Side-chain changes in a nanobody directed at the isomerase mll1393

The target is the uncharacterized isomerase mll1393 from Mesorhizobium japonicum: MQTRNYLLYDVFTTERLAGNPLAVVLDCKGLDTIAMQAIAREFNLSETVFVLPPDNPKHKNRIRIFTPDYEMPFAGHPTVGSAIALAELAGESGAGIFVLEENIGPVRCAVSRHDGAAFAEFDLAKLPEPLQLEADPQAIGAALGLAPHEIGFENHRVAFWSAGVPYVTIPVANLEAAGRIRLDNQAWSELAPRKSEWAFASPYVYCRETVNHESAFHVRMIVPGTPSYEDPATGSAAAAFAGAIMHFDAPTDGISQLWIEQGLEMGRPSRIRLELTVQGGKLASARIGGHAVKVADGKLFI

The starting nanobody (VHH) is: ELQLVESGGGLVQAGGSLTVSCAASGFTFNRYAMGWSRQAPGKERELVAGFSSGGSTYYADTVKGRFTISRDNAKNTLYLQMNSLKPEDTAMYYCARDNFGKYDYAEFDEWGQGTQVTVSG

The predicted pose of the binder on its target:
């Protein structure tokens, strides 16, 4: 029997018991994939990270990312949370840049302090691209429990975007409409495009009205199912949403930093920072970032 | 509303063949991933074969090359053709449907009542 130390962090938040929780299991050399998957199932969080020595000695670490059911090649909040956790373990309190090796490839992470709390960000490996969707606002509204006139605001319309994982981006009129959504699983399954051979794309609901005046958008992301699951903070969806922002808002050249609030209705308030670098009216690069805070640590007897 | 009704089980000699069927209703048949699981006495359920809603197939290693999953969308019917049957294939066979496209892999949450397949040596 061996033990492994682990950390629990809440990601995309400066407050404990908010954001998207992450387990970070340390010193995972010698654990096989079956063991890692079993440990991730035991934690039963959105993702669990396993820290390994890097293959390239110039890199900080290798990490492997598991849901309770399968391994991910990359995920946003695990990358942000791991970067902060590893920097804090090393006693690093100042600004720094390092590489985490993930199954998708090396990910360059910038860690710093922002507003007195630990902050990390990484460049998107893939910029958002539009996907085809034949959307009927009446059908979208019915699947969300909203009237057709509550779908859309300004020039924003329902769209389908991917920066790796595709999402149906759904503008709704205001916070009141966003707060009333109830996903009808069967109605959604009838209209949803696929994100893969096995799964439907999830709805990413957004509005311009926000609870926090510093936020640019209020969003909700709900995974269909019985029961449905609302994610507190979805980095891959924020990455896809950058495409909708570029298309409908057309921000001017330069660097824009936007805070996106999520998770408020499900009781885990979160904030994702999206940075857009626009050149010649086009998105040249983008970053996903946020804070994270340590909640707990302990030992696994395995 | 959702109904999955298996049929076609029975007793067969080792090396023989059998086809089991699943009649499905209460949902749009071709929108969902579907599959077959089995449970032998005293053992856990085992996913045997499946197809994604996009048309890809999955087979457990224990049945690859011997079993074929198929469907008839006009009849809302899922099939499992089982060839070269072994006594180890003796089990209750369950038709299953996915959970509204939740999983990005072969996994099923909604089950029928099952049909018994018994393979004698």
């Amino acid at each position: 029997m061996q033990t492994r130390n682990y950390l629990l962090y809440d990601v995309f938040t400066t407050e404990r018991l908010a954001g998207n929780p992450l387990a970070v299991v340390l010193d995972c050399k010698g654990l096989d994939t079956i063991a890692m998957q079993a440990i991730a199932r035991e934690f039963n969080l959105s993702e669990t990270v396993f820290v390994l020595p890097p293959d390239n000695p110039k890199h900080k670490n290798r990490i492997r990312i598991f849901t309770p059911d399968y391994e991910m090649p990359f995920a946003g909040h695990p990358t942000v949370g791991s970067a902060i956790a590893l920097a804090e373990l090393a006693g690093e309190s100042g600004a720094g840049i390092f590489v985490l090796e993930e199954n998708i490839g090396p990910v360059r992470c910038a860690v710093s302090r922002h507003d007195g709390a630990a902050f990390a960000e990484f460049d998107l490996a893939k910029l958002p691209e539009p996907l085809q969707l034949e959307a009927d606002p009446q059908a979208i509204g019915a699947a969300l429990g909203l009237a057709p006139h509550e779908i859309g605001f300004e020039n924003h319309r329902v769209a389908f975007w991917s920066a790796g994982v595709p999402y149906v981006t759904i503008p709704v009129a205001n916070l009141e409409a966003a707060g009333r959504i109830r996903l009808d699983n069967q109605a959604w399954s009838e209209l949803a495009p696929r994100k893969s051979e096995w799964a439907f794309a999830s709805p990413y609901v957004y509005c311009r009205e926000t609870v926090n005046h510093e936020s640019a958008f209020h969003v909700r992301m709900i995974v269909p199912g019985t029961p449905s699951y609302e994610d507190p903070a979805t980095g891959s969806a924020a990455a896809a949403f950058a495409g909708a922002i570029m298309h409908f808002d057309a921000p001017t050249d330069g660097i824009s930093q936007l805070w996106i609030e999520q998770g408020l209705e499900m009781g885990r308030p979160s904030r994702i920072r999206l940075e857009l670098t626009v050149q010649g009216g086009k998105l040249a690069s983008a970053r996903i970032g946020g804070h994270a805070v340590k909640v707990a640590d302990g030992k696994l007897f395995i | 509303e959702l109904q999955l009704v298996e049929s076609g089980g029975g007793l067969v000699q080792a090396g023989g063949s059998l086809t089991v069927s699943c009649a499905a209703s209460g949902f749009t048949f071709n929108r969902y991933a579907m599959g077959w699981s089995r449970q032998a006495p005293g053992k856990e359920r085992e996913l045997v074969a499946g197809f994604s809603s996009g048309g890809s197939t999955y087979y457990a290693d224990t049945v690859k090359g011997r079993f074929t999953i198929s469907r008839d969308n006009a009849k809302n019917t899922l099939y499992l053709q089982m060839n070269s049957l072994k006594p180890e294939d003796t089990a209750m066979y369950y038709c299953a449907r996915d959970n509204f496209g939740k999983y990005d892999y072969a996994e099923f949450d909604e089950w029928g009542q099952g049909t018994q397949v018994t393979v004698s040596g």

Residues are numbered sequentially along each chain, not by an antibody scheme. The target site comprises a helix bearing N185, Q186, S189 and E190, the following loop from A192 to F200, and loops at D69–Y70 and V223–Y229. The nanobody's CDR1 meets the helix, CDR2 lies against target E197 and W198, and CDR3 reaches all three loops. Both the structures and the shifts in binding come from a computational model assessing predicted interfaces, not from measurement. Each candidate is made from, and compared with, the best design so far, called the template.

1. The first candidate, E110L, replaces a CDR3 glutamate that has no stable contact with the target. The change is expected to reduce affinity and is not kept. Leucine finds no steady partner either, and small shifts elsewhere, including a lost backbone hydrogen bond between binder S53 and target E197, do not clearly explain the result.

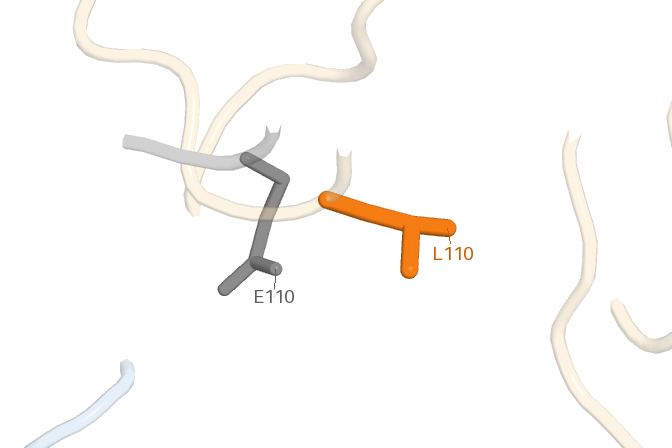
Binder change E110L, with no target residue near enough to draw; close-ups show the old side chain in gray, the new one in orange and target residues in blue. Dashes in these pictures mark polar contacts in a single prediction; some don't hold up in repeat predictions, and the text doesn't count them.

2. F51L alters a CDR2 phenylalanine that only grazes target W198. Predicted affinity is essentially unchanged, and the template stands. Leucine makes the same marginal contact, suggesting that the ring contributes little to this interface.

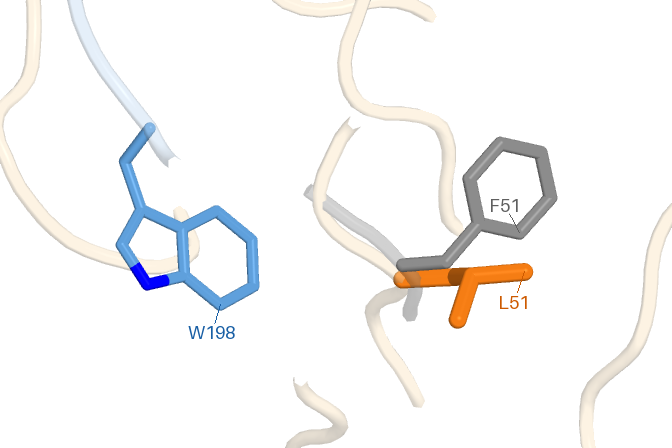
Binder change F51L beside target W198.

3. E110F returns to the CDR3 glutamate that lacks a target partner. This change is expected to enhance affinity, and the candidate becomes the template. The phenylalanine just brushes target T226. Since leucine did not help, a flat ring may matter more than hydrophobicity or loss of charge, although so faint a contact is an incomplete explanation.

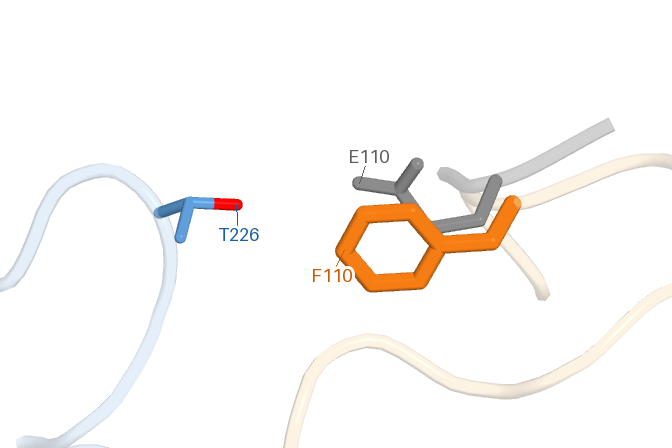
Binder change E110F beside target T226.

4. S52Y/G101M/Y105M alters three contacting residues. Binder S52 hydrogen-bonds to target E197 and rests against it and W198, binder G101 shares a backbone hydrogen bond with target F200, and binder Y105 lies against target Y70. A large reduction in affinity is expected, so the template is retained. The model cannot place this nanobody reliably. Larger side chains at binder positions 52 and 101 may obstruct a close approach, but the three effects cannot be separated.

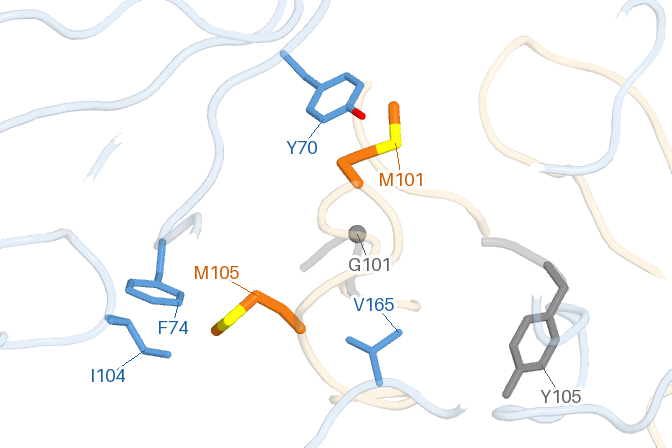
Binder changes G101M/Y105M, with the template overlaid on the candidate's pose and target Y70, F74, I104 and V165 drawn.

5. In S53Y/G101L/K102M, the same glycine changes along with binder S53, which hydrogen-bonds to target R194, and binder K102, which lightly touches target P224. The combination is expected to reduce affinity sharply and is set aside. Again no dependable binding geometry emerges, so new contacts cannot be assigned. Crowding where small residues sat is one possible cause.

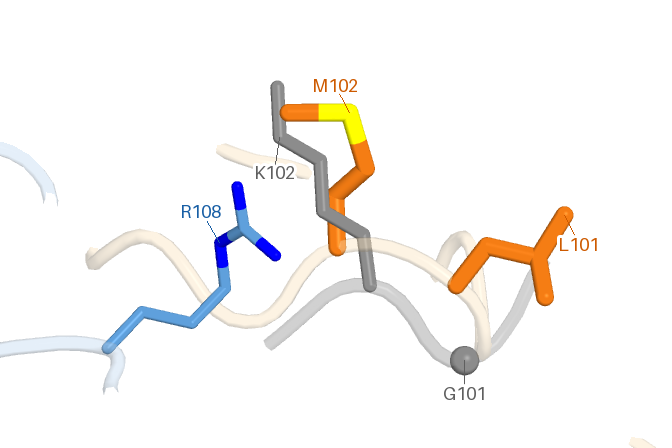
Binder changes G101L/K102M, with the template overlaid on the candidate's pose and target R108 drawn.

6. G101M/K102G/Y103M spans three consecutive CDR3 residues: the glycine bonded to target F200, the lysine near target P224, and a tyrosine that skims target W198 and A199. Expected affinity falls steeply, and the template stays. The placement of the nanobody is once more uncertain. Candidates 4 to 6 all replace binder G101, which suggests that its backbone pairing leaves no room for a side chain, though none tests that change alone.

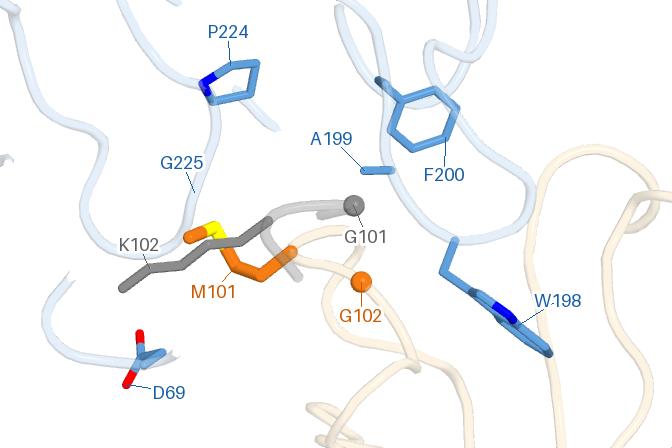
Binder changes G101M/K102G among target D69, W198, A199, F200, P224 and G225.

7. F100Y/K102R/A106P also lies within CDR3. Binder F100 rests on target N185, Q186 and G225, binder K102 scarcely reaches target P224, and binder A106 sits against target W198. Together the changes are expected to enhance affinity slightly, and all three enter the template. Tyrosine and proline preserve the earlier packing, while arginine hydrogen-bonds to the target backbone at P224 and P227; binder D104 loses its contact with target A199. Arginine's branched tip can bridge carbonyls and proline may stiffen the loop, but the small gain belongs to the set.

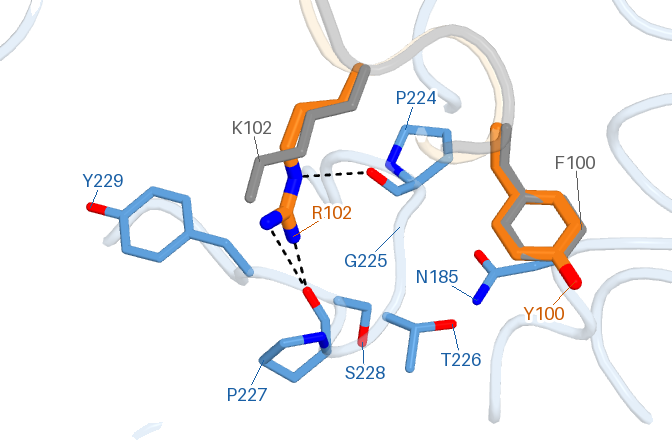
Binder changes F100Y/K102R with target N185 and the loop from P224 to Y229.

8. T28N/F110H changes a CDR1 threonine hydrogen-bonded to target E190 and the phenylalanine bordering target T226. No appreciable effect on affinity is expected, and neither change is adopted. Asparagine keeps the bond to target E190 and also packs against it, while histidine grazes target T226 as phenylalanine did. Each replacement seems to conserve the relevant feature, a polar group in one case and a flat ring in the other.

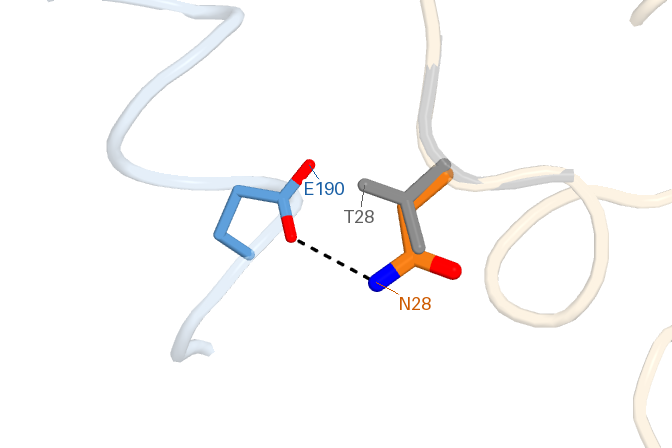
Binder change T28N beside target E190.

9. G55H adds a side chain to a CDR2 glycine in marginal contact with target E197. Affinity is expected to stay about level, leaving the template as it is. The histidine bonds to that glutamate through its own backbone. Elsewhere binder R31 gains contacts and binder Y58 leaves target W198, so gains and losses may cancel.

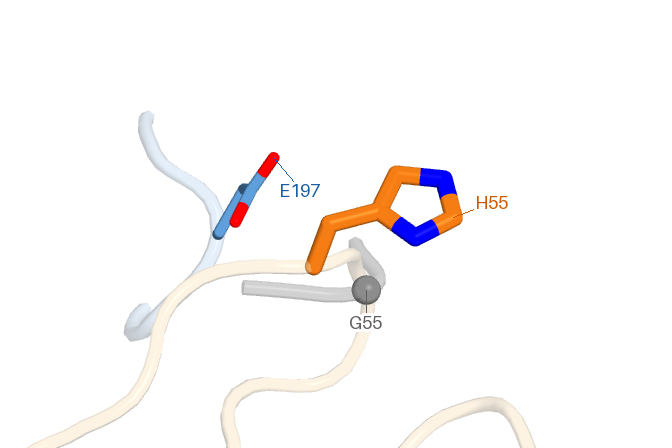
Binder change G55H beside target E197.

10. Y105D/E107H replaces a CDR3 tyrosine, which hydrogen-bonds to target D69 and lies against target Y70, and a glutamate with no steady partner. The pair is expected to reduce affinity greatly and is discarded. Aspartate hardly reaches target Y70 and W198, and histidine makes no lasting contact. Losing the ring while bringing a negative charge toward target D69 is a plausible cause, although the histidine may contribute.

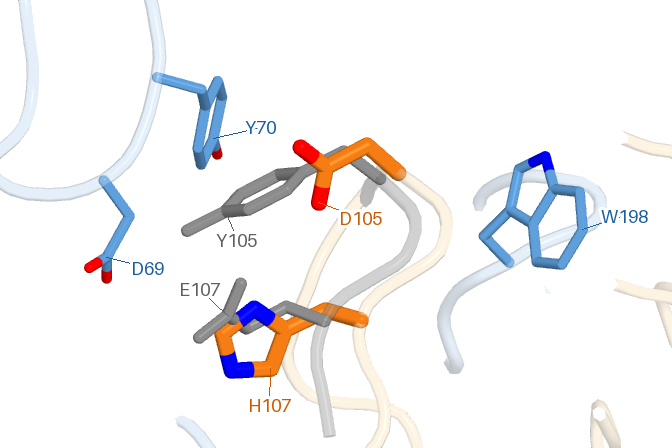
Binder changes Y105D/E107H with target D69, Y70 and W198.

11. F51I/E107R changes the phenylalanine at the edge of target W198 and the same unpartnered glutamate. Enhanced affinity is expected, and both changes pass into the template. Isoleucine remains peripheral, whereas arginine forms a salt bridge with target D69, against which binder Y105 now packs as well. Reversing a charge near an acidic residue offers a likely explanation, particularly as F51L was neutral, but neither change is tested alone.

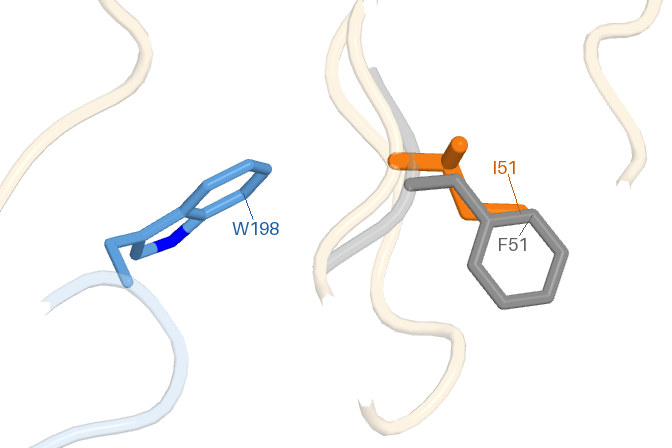
Binder change F51I beside target W198.

12. R31L/S53D involves two loops. In CDR1, R31 hydrogen-bonds to the target backbone at S189 and A192, lies against target F200, and bonds through its own backbone to target R194, which also partners binder S53. This candidate is expected to reduce affinity and is not carried forward. Leucine keeps the backbone bond and meets target E190, and binder D53 and D98 both form salt bridges with target R194. These apparently fail to offset the lost arginine contacts and the hydrogen bonds given up by binder T28 and S52.

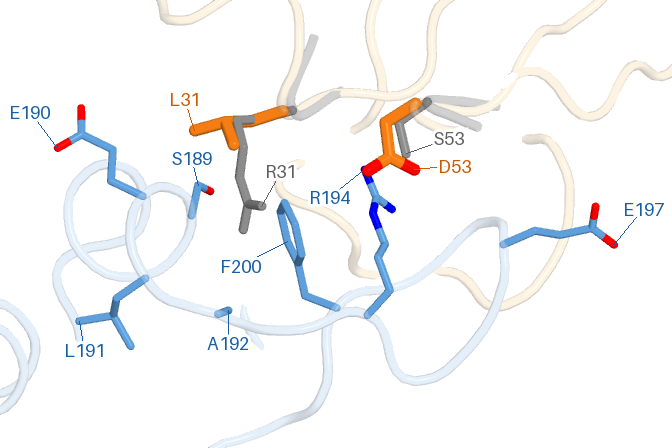
Binder changes R31L/S53D with target S189 to A192, R194, E197 and F200.

13. D104F replaces the CDR3 aspartate that hydrogen-bonds to target S196. Predicted affinity declines, so the aspartate stays. Phenylalanine packs against target Y70 and bonds through its backbone to target S196, but neighboring binder Y105 loses its hold on target D69. The ring probably disturbs a polar arrangement worth more than the added packing.

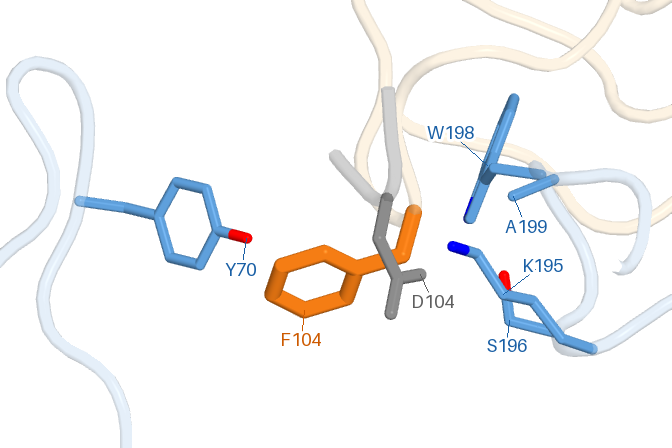
Binder change D104F with target Y70, K195, S196, W198 and A199.

14. R102L/D104V changes that aspartate together with the arginine bonded to the target backbone at P224 and P227. The two changes are expected to reduce affinity severely and are not kept. The nanobody shifts, placing leucine on target W198 and valine on target D69 and Y70, and binder Y32 loses its hydrogen bond to target S189. Neither new side chain can hydrogen-bond, so the original polar pair may help hold CDR3 in register.

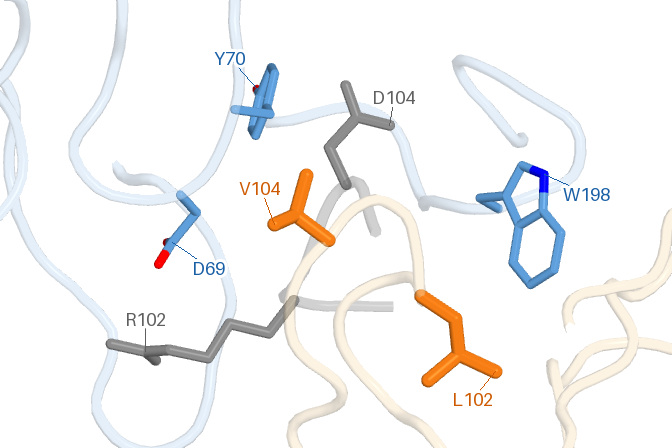
Binder changes R102L/D104V, with the template overlaid on the candidate's pose and target D69, Y70 and W198 drawn.

The best design overall is candidate 11, which carries F51I/F100Y/K102R/A106P/E107R/E110F. It is expected to bind far more strongly than the starting nanobody, and its interface is modelled with confidence.

Its sequence is: ELQLVESGGGLVQAGGSLTVSCAASGFTFNRYAMGWSRQAPGKERELVAGISSGGSTYYADTVKGRFTISRDNAKNTLYLQMNSLKPEDTAMYYCARDNYGRYDYPRFDFWGQGTQVTVSG

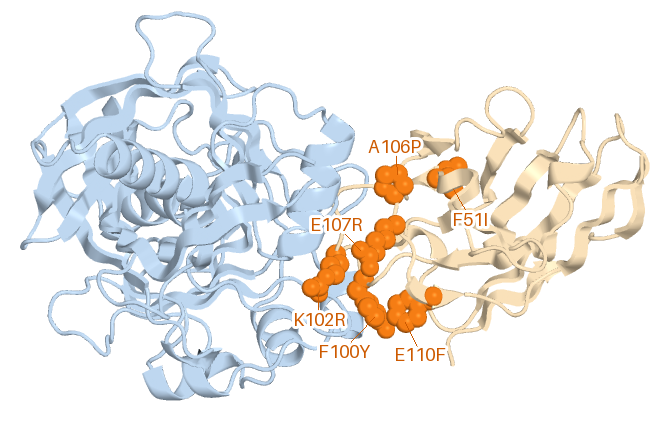
The final complex, with the target in pale blue, the binder in pale orange and side chains that differ from the start as orange spheres.

Against this target, the predictions favor a CDR3 that combines directed polar contacts with modest packing. On the binder, this means glycine at 101 to pair with the backbone of target F200, arginine at 102 for the backbone of target P224 and P227, and aspartate at 104 for target S196. Tyrosine at 105 and arginine at 107 complement the target's D69–Y70 loop. Aromatic rings suit binder positions 100 and 110, and a compact residue at 106 joins binder A33 and Y58 around target W198.

Outside CDR3, the favored binder keeps R31, Y32 and a small polar residue at 28 along the target helix, with serines at 52, 53 and 56 facing target E197 and R194. Binder positions 51 and 55 appear more tolerant. Although much of the evidence comes from combined changes, the predictions argue against adding bulk at 101, placing an acid at 105, or exchanging the hydrogen-bonding side chains at 31, 102 and 104 for hydrophobic ones.